The target is a DUF779 domain-containing protein from Actinomycetes.

Target sequence: MEPTVEGEDFSRVAFTRAALTQIQRLIDRNGPLMFHQSGGCCDGSSPMCFPAGDFLTGDADVRMGHVEVPLPDGSTSPLDFWMSREQFAYWRHTHLTIDLVDGRGGGFSLESPDGKRFLTRSRMLED

Starting nanobody, numbered sequentially along the chain: QLQLVESGGGLVQPGGSLRLSCEASGFAYIIGKIYWYRQAPGKQRELVAFIYLAGSTDYADSVKGRFTISRDNAKNTVYLQMNSLRPEDTAIYYCAKILYYRFGPIFYWGKGTPVTVSS

Here is the predicted structure of the unmutated complex.
Amino acid sequence: MEPTVEGEDFSRVAFTRAALTQIQRLIDRNGPLMFHQSGGCCDGSSPMCFPAGDFLTGDADVRMGHVEVPLPDGSTSPLDFWMSREQFAYWRHTHLTIDLVDGRGGGFSLESPDGKRFLTRSRMLED
Amino acid sequence: QLQLVESGGGLVQPGGSLRLSCEASGFAYIIGKIYWYRQAPGKQRELVAFIYLAGSTDYADSVKGRFTISRDNAKNTVYLQMNSLRPEDTAIYYCAKILYYRFGPIFYWGKGTPVTVSS
Repeated sequence: MEPTVEGEDFSRVAFTRAALTQIQRLIDRNGPLMFHQSGGCCDGSSPMCFPAGDFLTGDADVRMGHVEVPLPDGSTSPLDFWMSREQFAYWRHTHLTIDLVDGRGGGFSLESPDGKRFLTRSRMLED
Repeated sequence: QLQLVESGGGLVQPGGSLRLSCEASGFAYIIGKIYWYRQAPGKQRELVAFIYLAGSTDYADSVKGRFTISRDNAKNTVYLQMNSLRPEDTAIYYCAKILYYRFGPIFYWGKGTPVTVSS
């Protein structure tokens, strides 16, 4: 994803092919999406996937990245990944890769009815 | 400020049809996912249908095949076409928006539009 944190020029968030395929399916069903990571302390946590604008963001949130998701018709759909400032302080030295696994997602997360769950995989950023 | 205003309710005979409207106003962008709920006297509000911004829909089992939800994004309006109405469909019909924040969901309700199905 493109960097969106002020003063940074490096990517903090990426998606696996499996996650991107599910994102494209959800966009076809729902329209534009957003992600928000408000909790979870460790590798293996789950970000929540919402319709764009349905999670209310404010001063307590950090936009971690942006991507224009390619669609089969040649158009794109904007996608932002948000994190709470509390979580950003914890994750600030890591790169996050969002994967997709089988299982029950978070209650309101859009992938949950498909029997899927988004999953965070982390690695340390190198200076 | 988000406002939702329902209209189109009324009295109708069993087997009849009504079309409800939900007009959204008071915000900068086209409203996304919208729900229709209904509340019969003495009962809790129950989900009837919802529609995503892109137009995908879902329905409660009790109304599948009879009700159709649709939207006109240019007018920021969502519709509920109700066909083959039954006395059990008698209720106040509400449109709703659910927004989320770190502490959970917030429901925004319209004022409701009453529907009565009787002979």

Everything said here about structures and binding comes from computed predictions rather than measurements.

The first trial changed binder Ile31 to Tyr in CDR1 and Leu53 to Tyr in CDR2, and the result was predicted to bind more tightly. Ile31 had made no consistent contact, whereas Tyr31 lay against target Pro32 and Ala52. Leu53 had only grazed target Asn30 and Pro32, while Tyr53 rested on Asn30 and Gly31. The backbone pairing shifted too: binder Gly32 gained a hydrogen bond to target Asn30, binder Ala54 switched from Asn30 to Arg29, and binder Ser56 lost its bond to Arg29. Broad rings may cover this helix end and loop better, though neither change was tested alone. This design became the incumbent.

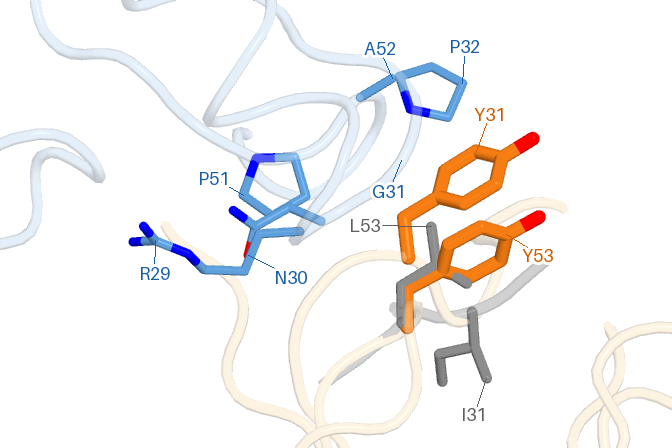
Ile31 to Tyr and Leu53 to Tyr, with old side chains in gray, new ones in orange, and target Asn30, Gly31, Pro32 and Ala52 in blue. Only one of the repeated predictions is pictured each time, with dashes for its possible hydrogen bonds; some don't hold up in repeat predictions, and the text doesn't count them.

Changing binder Gly32 to Thr and Tyr53 to Glu gave a design predicted to bind more weakly. Position 32 lost its backbone hydrogen bond to target Asn30 and merely brushed Asp54. Glu53 hardly reached Asn30, where the ring had covered both it and Gly31. Either loss could have mattered, and the incumbent stayed.

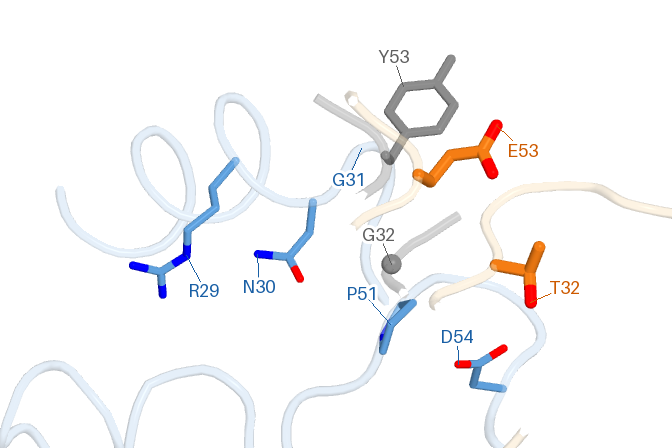
Gly32 to Thr and Tyr53 to Glu, beside target Asn30, Gly31, Pro51 and Asp54.

In the binder's CDR3, Tyr101 to Arg with Pro105 to Leu left predicted binding about the same. Tyr101 had only skimmed target Phe55 and Leu56, and arginine stayed marginally in touch with Phe55. Leucine took over proline's contact with target Phe108, plausibly because both offer a nonpolar surface. Neither change was kept.

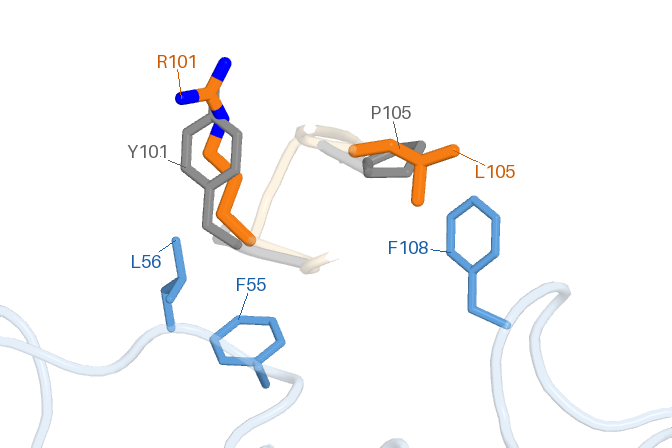
Tyr101 to Arg and Pro105 to Leu, with target Phe55, Leu56 and Phe108.

The next trial paired binder Tyr100 to Phe with Pro105 to Val and was predicted to bind about as tightly as the incumbent. Like tyrosine, Phe100 nestled against target Phe50, Asp54, Phe55 and Phe108, with backbone hydrogen bonds to Asp54 and Leu56. Valine still met Phe108. A new contact between binder Arg102 and target Ala60 brought no net benefit, and the pair was set aside.

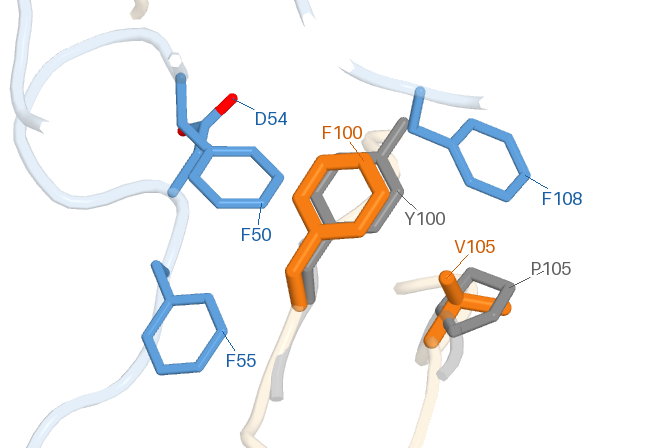
Tyr100 to Phe and Pro105 to Val, among target Phe50, Asp54, Phe55 and Phe108.

On its own, binder Tyr100 to Phe also made no appreciable difference to predicted binding. The aromatic contacts and the residue's backbone bonds survived, although its packing against target Asp54 dropped away, as did the bond from binder Gly32 to target Asn30. The hydroxyl seemed dispensable among these phenylalanines. The incumbent retained tyrosine.

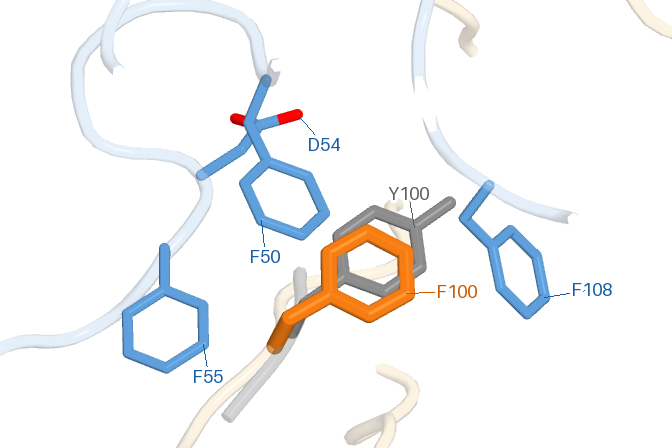
Tyr100 to Phe, shown with target Phe50, Asp54, Phe55 and Phe108.

With Gly32 to Met and Ala54 to Gln, the binder was predicted to bind much more weakly. The original small residues had hydrogen-bonded through their backbones to target Asn30 and Arg29, respectively. Longer side chains might obstruct such a close approach, but the variant could not be placed reliably enough to tell. It was discarded.

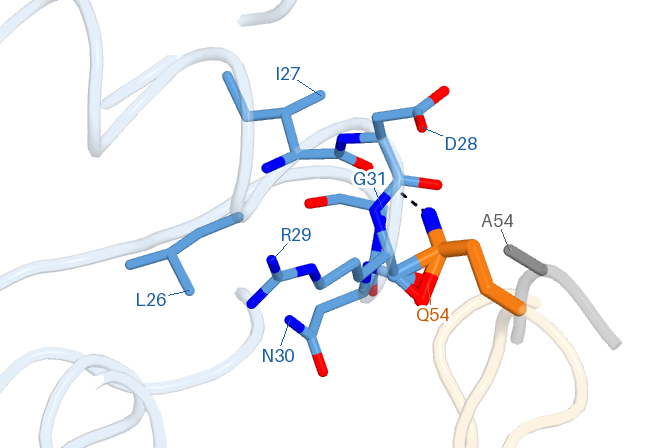
Ala54 to Gln, alongside the target stretch from Leu26 through Gly31.

Binder Gly32 to Thr was then tried alone, and it was predicted to bind more weakly. The backbone bond to target Asn30 gave way to faint contacts with Ala52 and Asp54, and binder Tyr31 came off target Ala52. Since that bond had vanished harmlessly in an earlier trial, a likelier cause was threonine's branched side chain disturbing how CDR1 sat. Glycine remained.

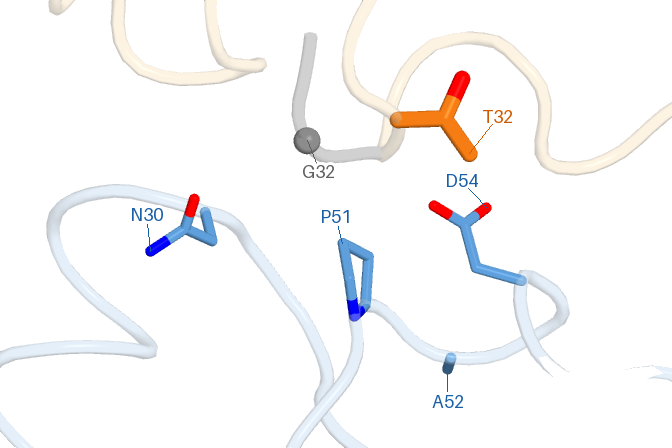
Gly32 to Thr, near target Asn30, Pro51, Ala52 and Asp54.

Predicted binding held roughly level after binder Tyr52 to Arg in CDR2. The tyrosine had leaned on target Arg29 and Asn30, while arginine made only glancing contact, and the bond from binder Gly32 to Asn30 disappeared again. The contacts did not explain why these losses were tolerated. The change was not adopted.

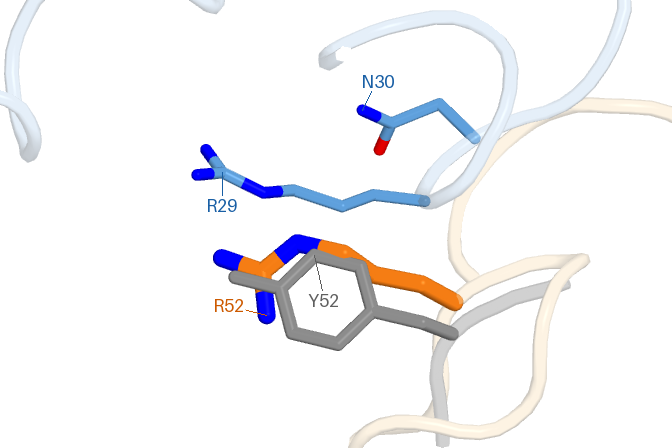
Tyr52 to Arg, opposite target Arg29 and Asn30.

A single change at the base of CDR3, Lys97 to Thr, produced a binder predicted to bind far more weakly. Lysine had formed a salt bridge with target Asp54, and without it no dependable binding arrangement emerged. Threonine has neither the charge nor the reach to replace it, suggesting that this ion pair anchored the interface. Lys97 stayed.

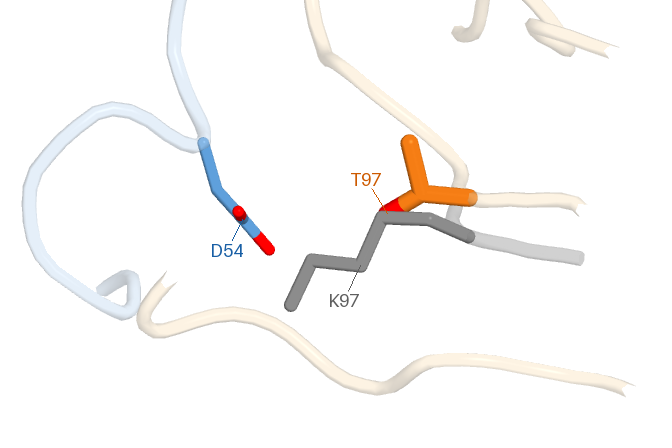
Lys97 to Thr, shown with target Asp54.

After Ala54 to Gly in CDR2, the binder was predicted to bind more tightly. Alanine's packing against target Arg29 was gone, but the backbone hydrogen bond to that residue persisted. No added contact accounted for the gain; perhaps glycine's conformational freedom let the turn make its bond with less strain. This became the new incumbent.

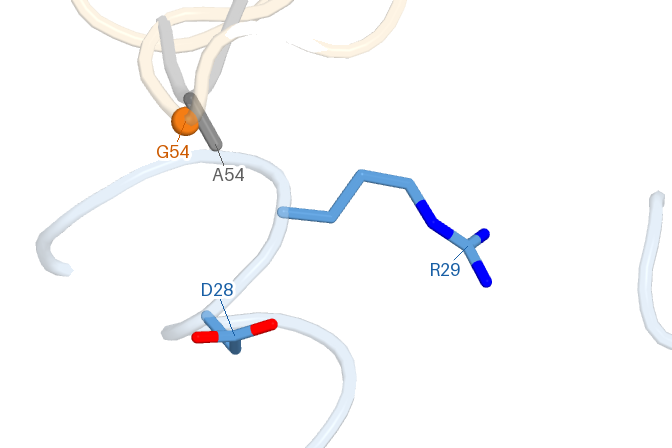
Ala54 to Gly, next to target Asp28 and Arg29.

At the same binder position, Gly54 to Lys was predicted to bind more weakly. Lysine preserved the backbone bond to target Arg29 and even added packing against Asp28 and Arg29. Together with the alanine result, this suggested that backbone freedom was worth more here than side-chain contact, and glycine was retained.

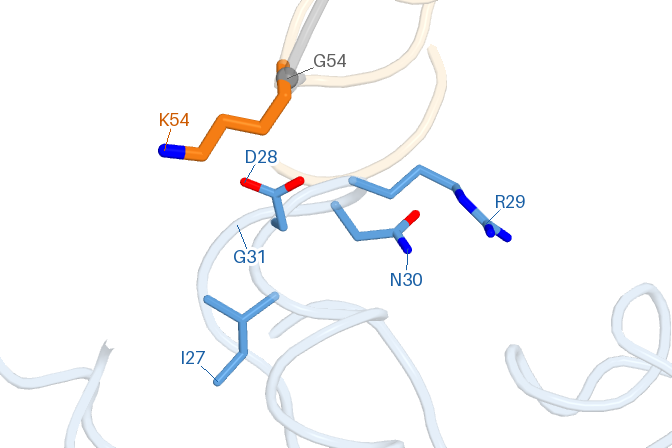
Gly54 to Lys, with the target segment from Ile27 through Gly31.

Combining Tyr52 to Glu with Tyr53 to Leu gave a binder predicted to bind much more weakly. Glu52 scarcely met target Arg29 and Asn30, and Leu53 held on to Asn30 but lost Gly31. Removing both rings probably left the helix end poorly covered, and placing an acid near Arg29 yielded no salt bridge. Both tyrosines stayed.

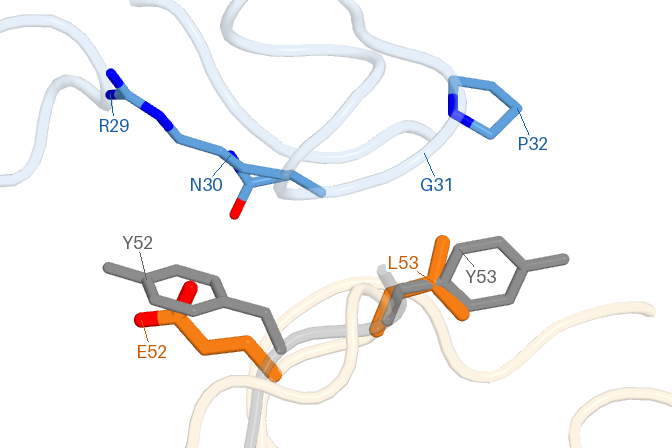
Tyr52 to Glu and Tyr53 to Leu, facing target Arg29, Asn30, Gly31 and Pro32.

The binder carrying Gly32 to Asn and Tyr100 to Phe was predicted to bind far more weakly. Asn32 traded the backbone bond to target Asn30 for contact with Pro51. Binder Tyr31, Tyr52 and Tyr53 lost their packing with target Ala52, Arg29 and Gly31, respectively, although Tyr52 picked up Leu110. Phe100 kept its aromatic partners and backbone bonds and had been neutral alone, so Asn32 was the likelier cause. The incumbent stood.

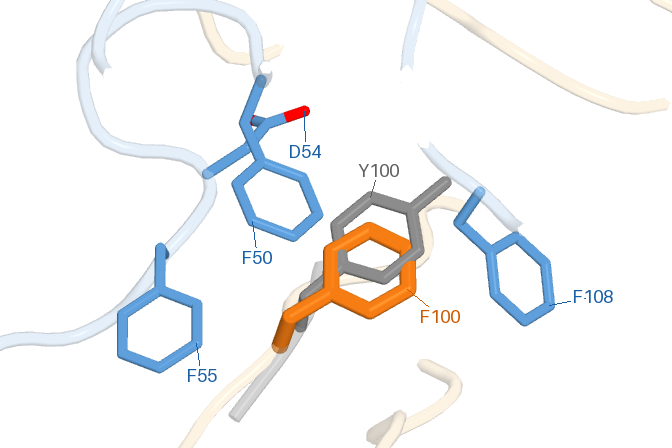
Tyr100 to Phe, surrounded by target Phe50, Asp54, Phe55 and Phe108.

Next came binder Tyr53 to Asp with Arg102 to Thr, a pair predicted to bind much more weakly. Tyr53 had covered target Asn30 and Gly31, whereas Arg102 had only brushed Phe55 and Ala60. Losing the ring looked costlier, but the pair also made the binder more negative, and there was no trustworthy complex to inspect. Neither change was carried forward.

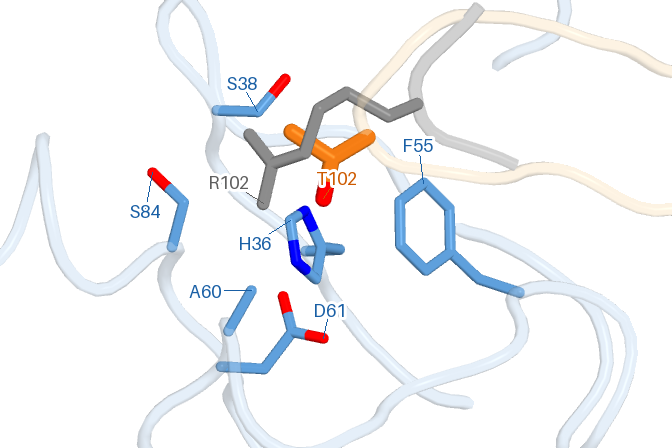
Arg102 to Thr, near target Phe55, Ala60, Asp61 and Ser84.

Gly32 to His together with Arg102 to Gln likewise left the binder predicted to bind far more weakly. It found no convincing position on the target and was dropped. A bulky ring where glycine had approached target Asn30 would fit the trouble seen with other replacements at position 32, although losing the peripheral arginine could have contributed.

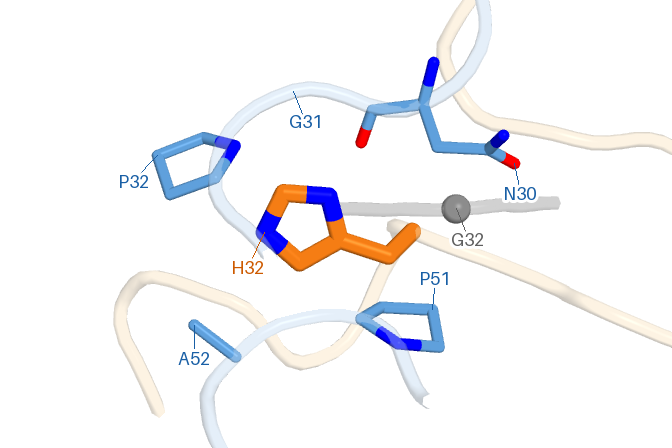
Gly32 to His, beside target Asn30, Gly31, Pro32, Pro51 and Ala52.

When Tyr52 to Glu was paired with Lys97 to Asp, the binder was predicted to bind much more weakly. The changes removed the ring lying on target Arg29 and Asn30 and reversed the charge facing target Asp54. Repulsion between the aspartates was a plausible cause, but the structure was too uncertain to show new contacts. The incumbent was unchanged.

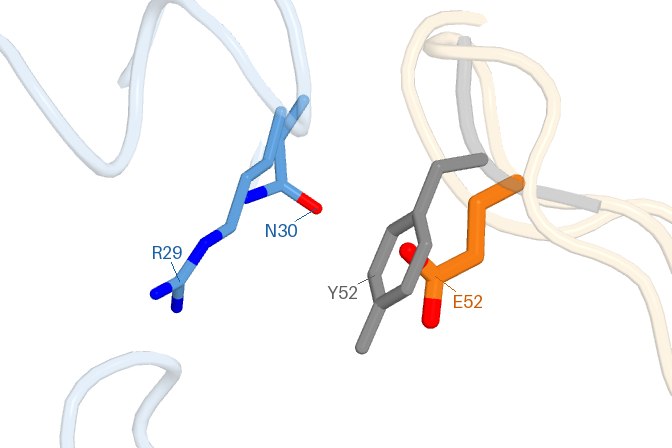
Tyr52 to Glu, with target Arg29 and Asn30.

Binder Tyr52 to Trp, tested alone, was predicted to bind more weakly. Tryptophan rested on target Arg29 and Asn30 just as tyrosine had, so the contacts offered no explanation. The larger ring may have fitted less comfortably, and tyrosine was kept.

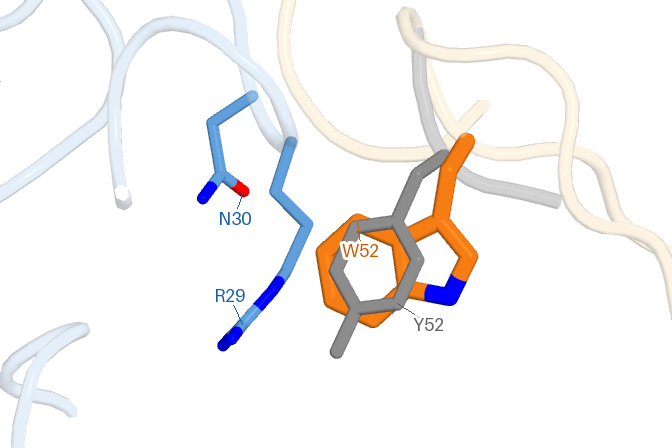
Tyr52 to Trp, alongside target Arg29 and Asn30.

With Tyr100 to Phe and Tyr101 to Ser, the binder was predicted to bind more tightly. Phe100 reproduced tyrosine's packing and backbone bonds, while Ser101 grazed target Phe55 and gave up a faint contact with Leu56. The earlier neutral result for Phe100 pointed toward serine or the combination, but serine was never tried alone. Shedding a little-used ring may have helped the loop settle, though no new contact accounted for the gain. Both changes entered the incumbent.

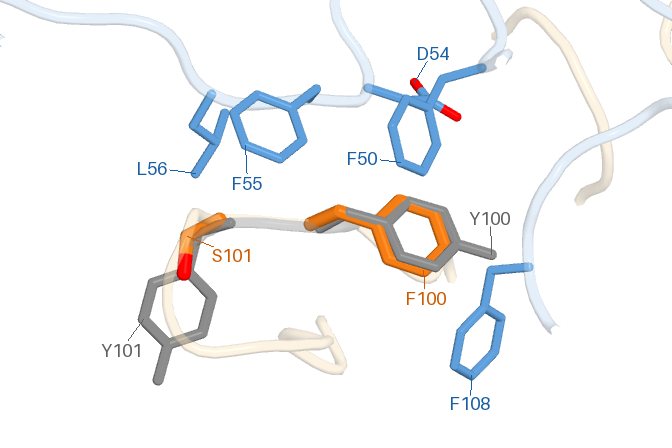
Tyr100 to Phe and Tyr101 to Ser, with target Phe50, Asp54, Phe55, Leu56 and Phe108.

That design was the best overall, carrying Ile31 to Tyr, Leu53 to Tyr, Ala54 to Gly, Tyr100 to Phe and Tyr101 to Ser. It was predicted to bind far more tightly than the starting nanobody, with moderate confidence in the modelled interface.

Final sequence: QLQLVESGGGLVQPGGSLRLSCEASGFAYIYGKIYWYRQAPGKQRELVAFIYYGGSTDYADSVKGRFTISRDNAKNTVYLQMNSLRPEDTAIYYCAKILFSRFGPIFYWGKGTPVTVSS

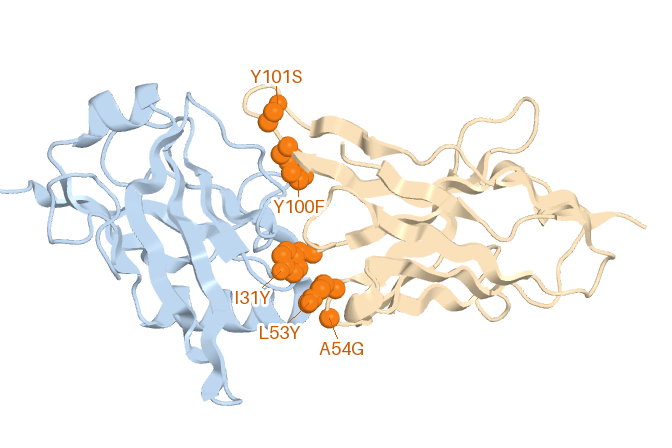
The whole final complex, with the target in pale blue, the binder in pale orange and side chains that differ from the start as orange spheres.

Taken together, the predictions favored a binder that engaged both the target's helix end and its aromatic patch. At the helix end, they favored tyrosines at binder positions 31, 52 and 53, covering target Arg29 through Pro32 and nearby Ala52, with glycines at 32 and 54 bonding to the target backbone. At the aromatic patch, they favored binder Lys97 paired with target Asp54, Leu99 resting against that same residue, and Phe or Tyr at 100 among target Phe50, Phe55 and Phe108, its backbone bonded to Asp54 and Leu56. Binder position 105 accepted proline, leucine or valine against Phe108, and 101 needed no large side chain.

The predictions argued against replacing either glycine, removing the positive charge at 97, or putting tryptophan at 52. Acids at 52 or 53 also appeared only in designs predicted to bind more weakly, though always alongside another change.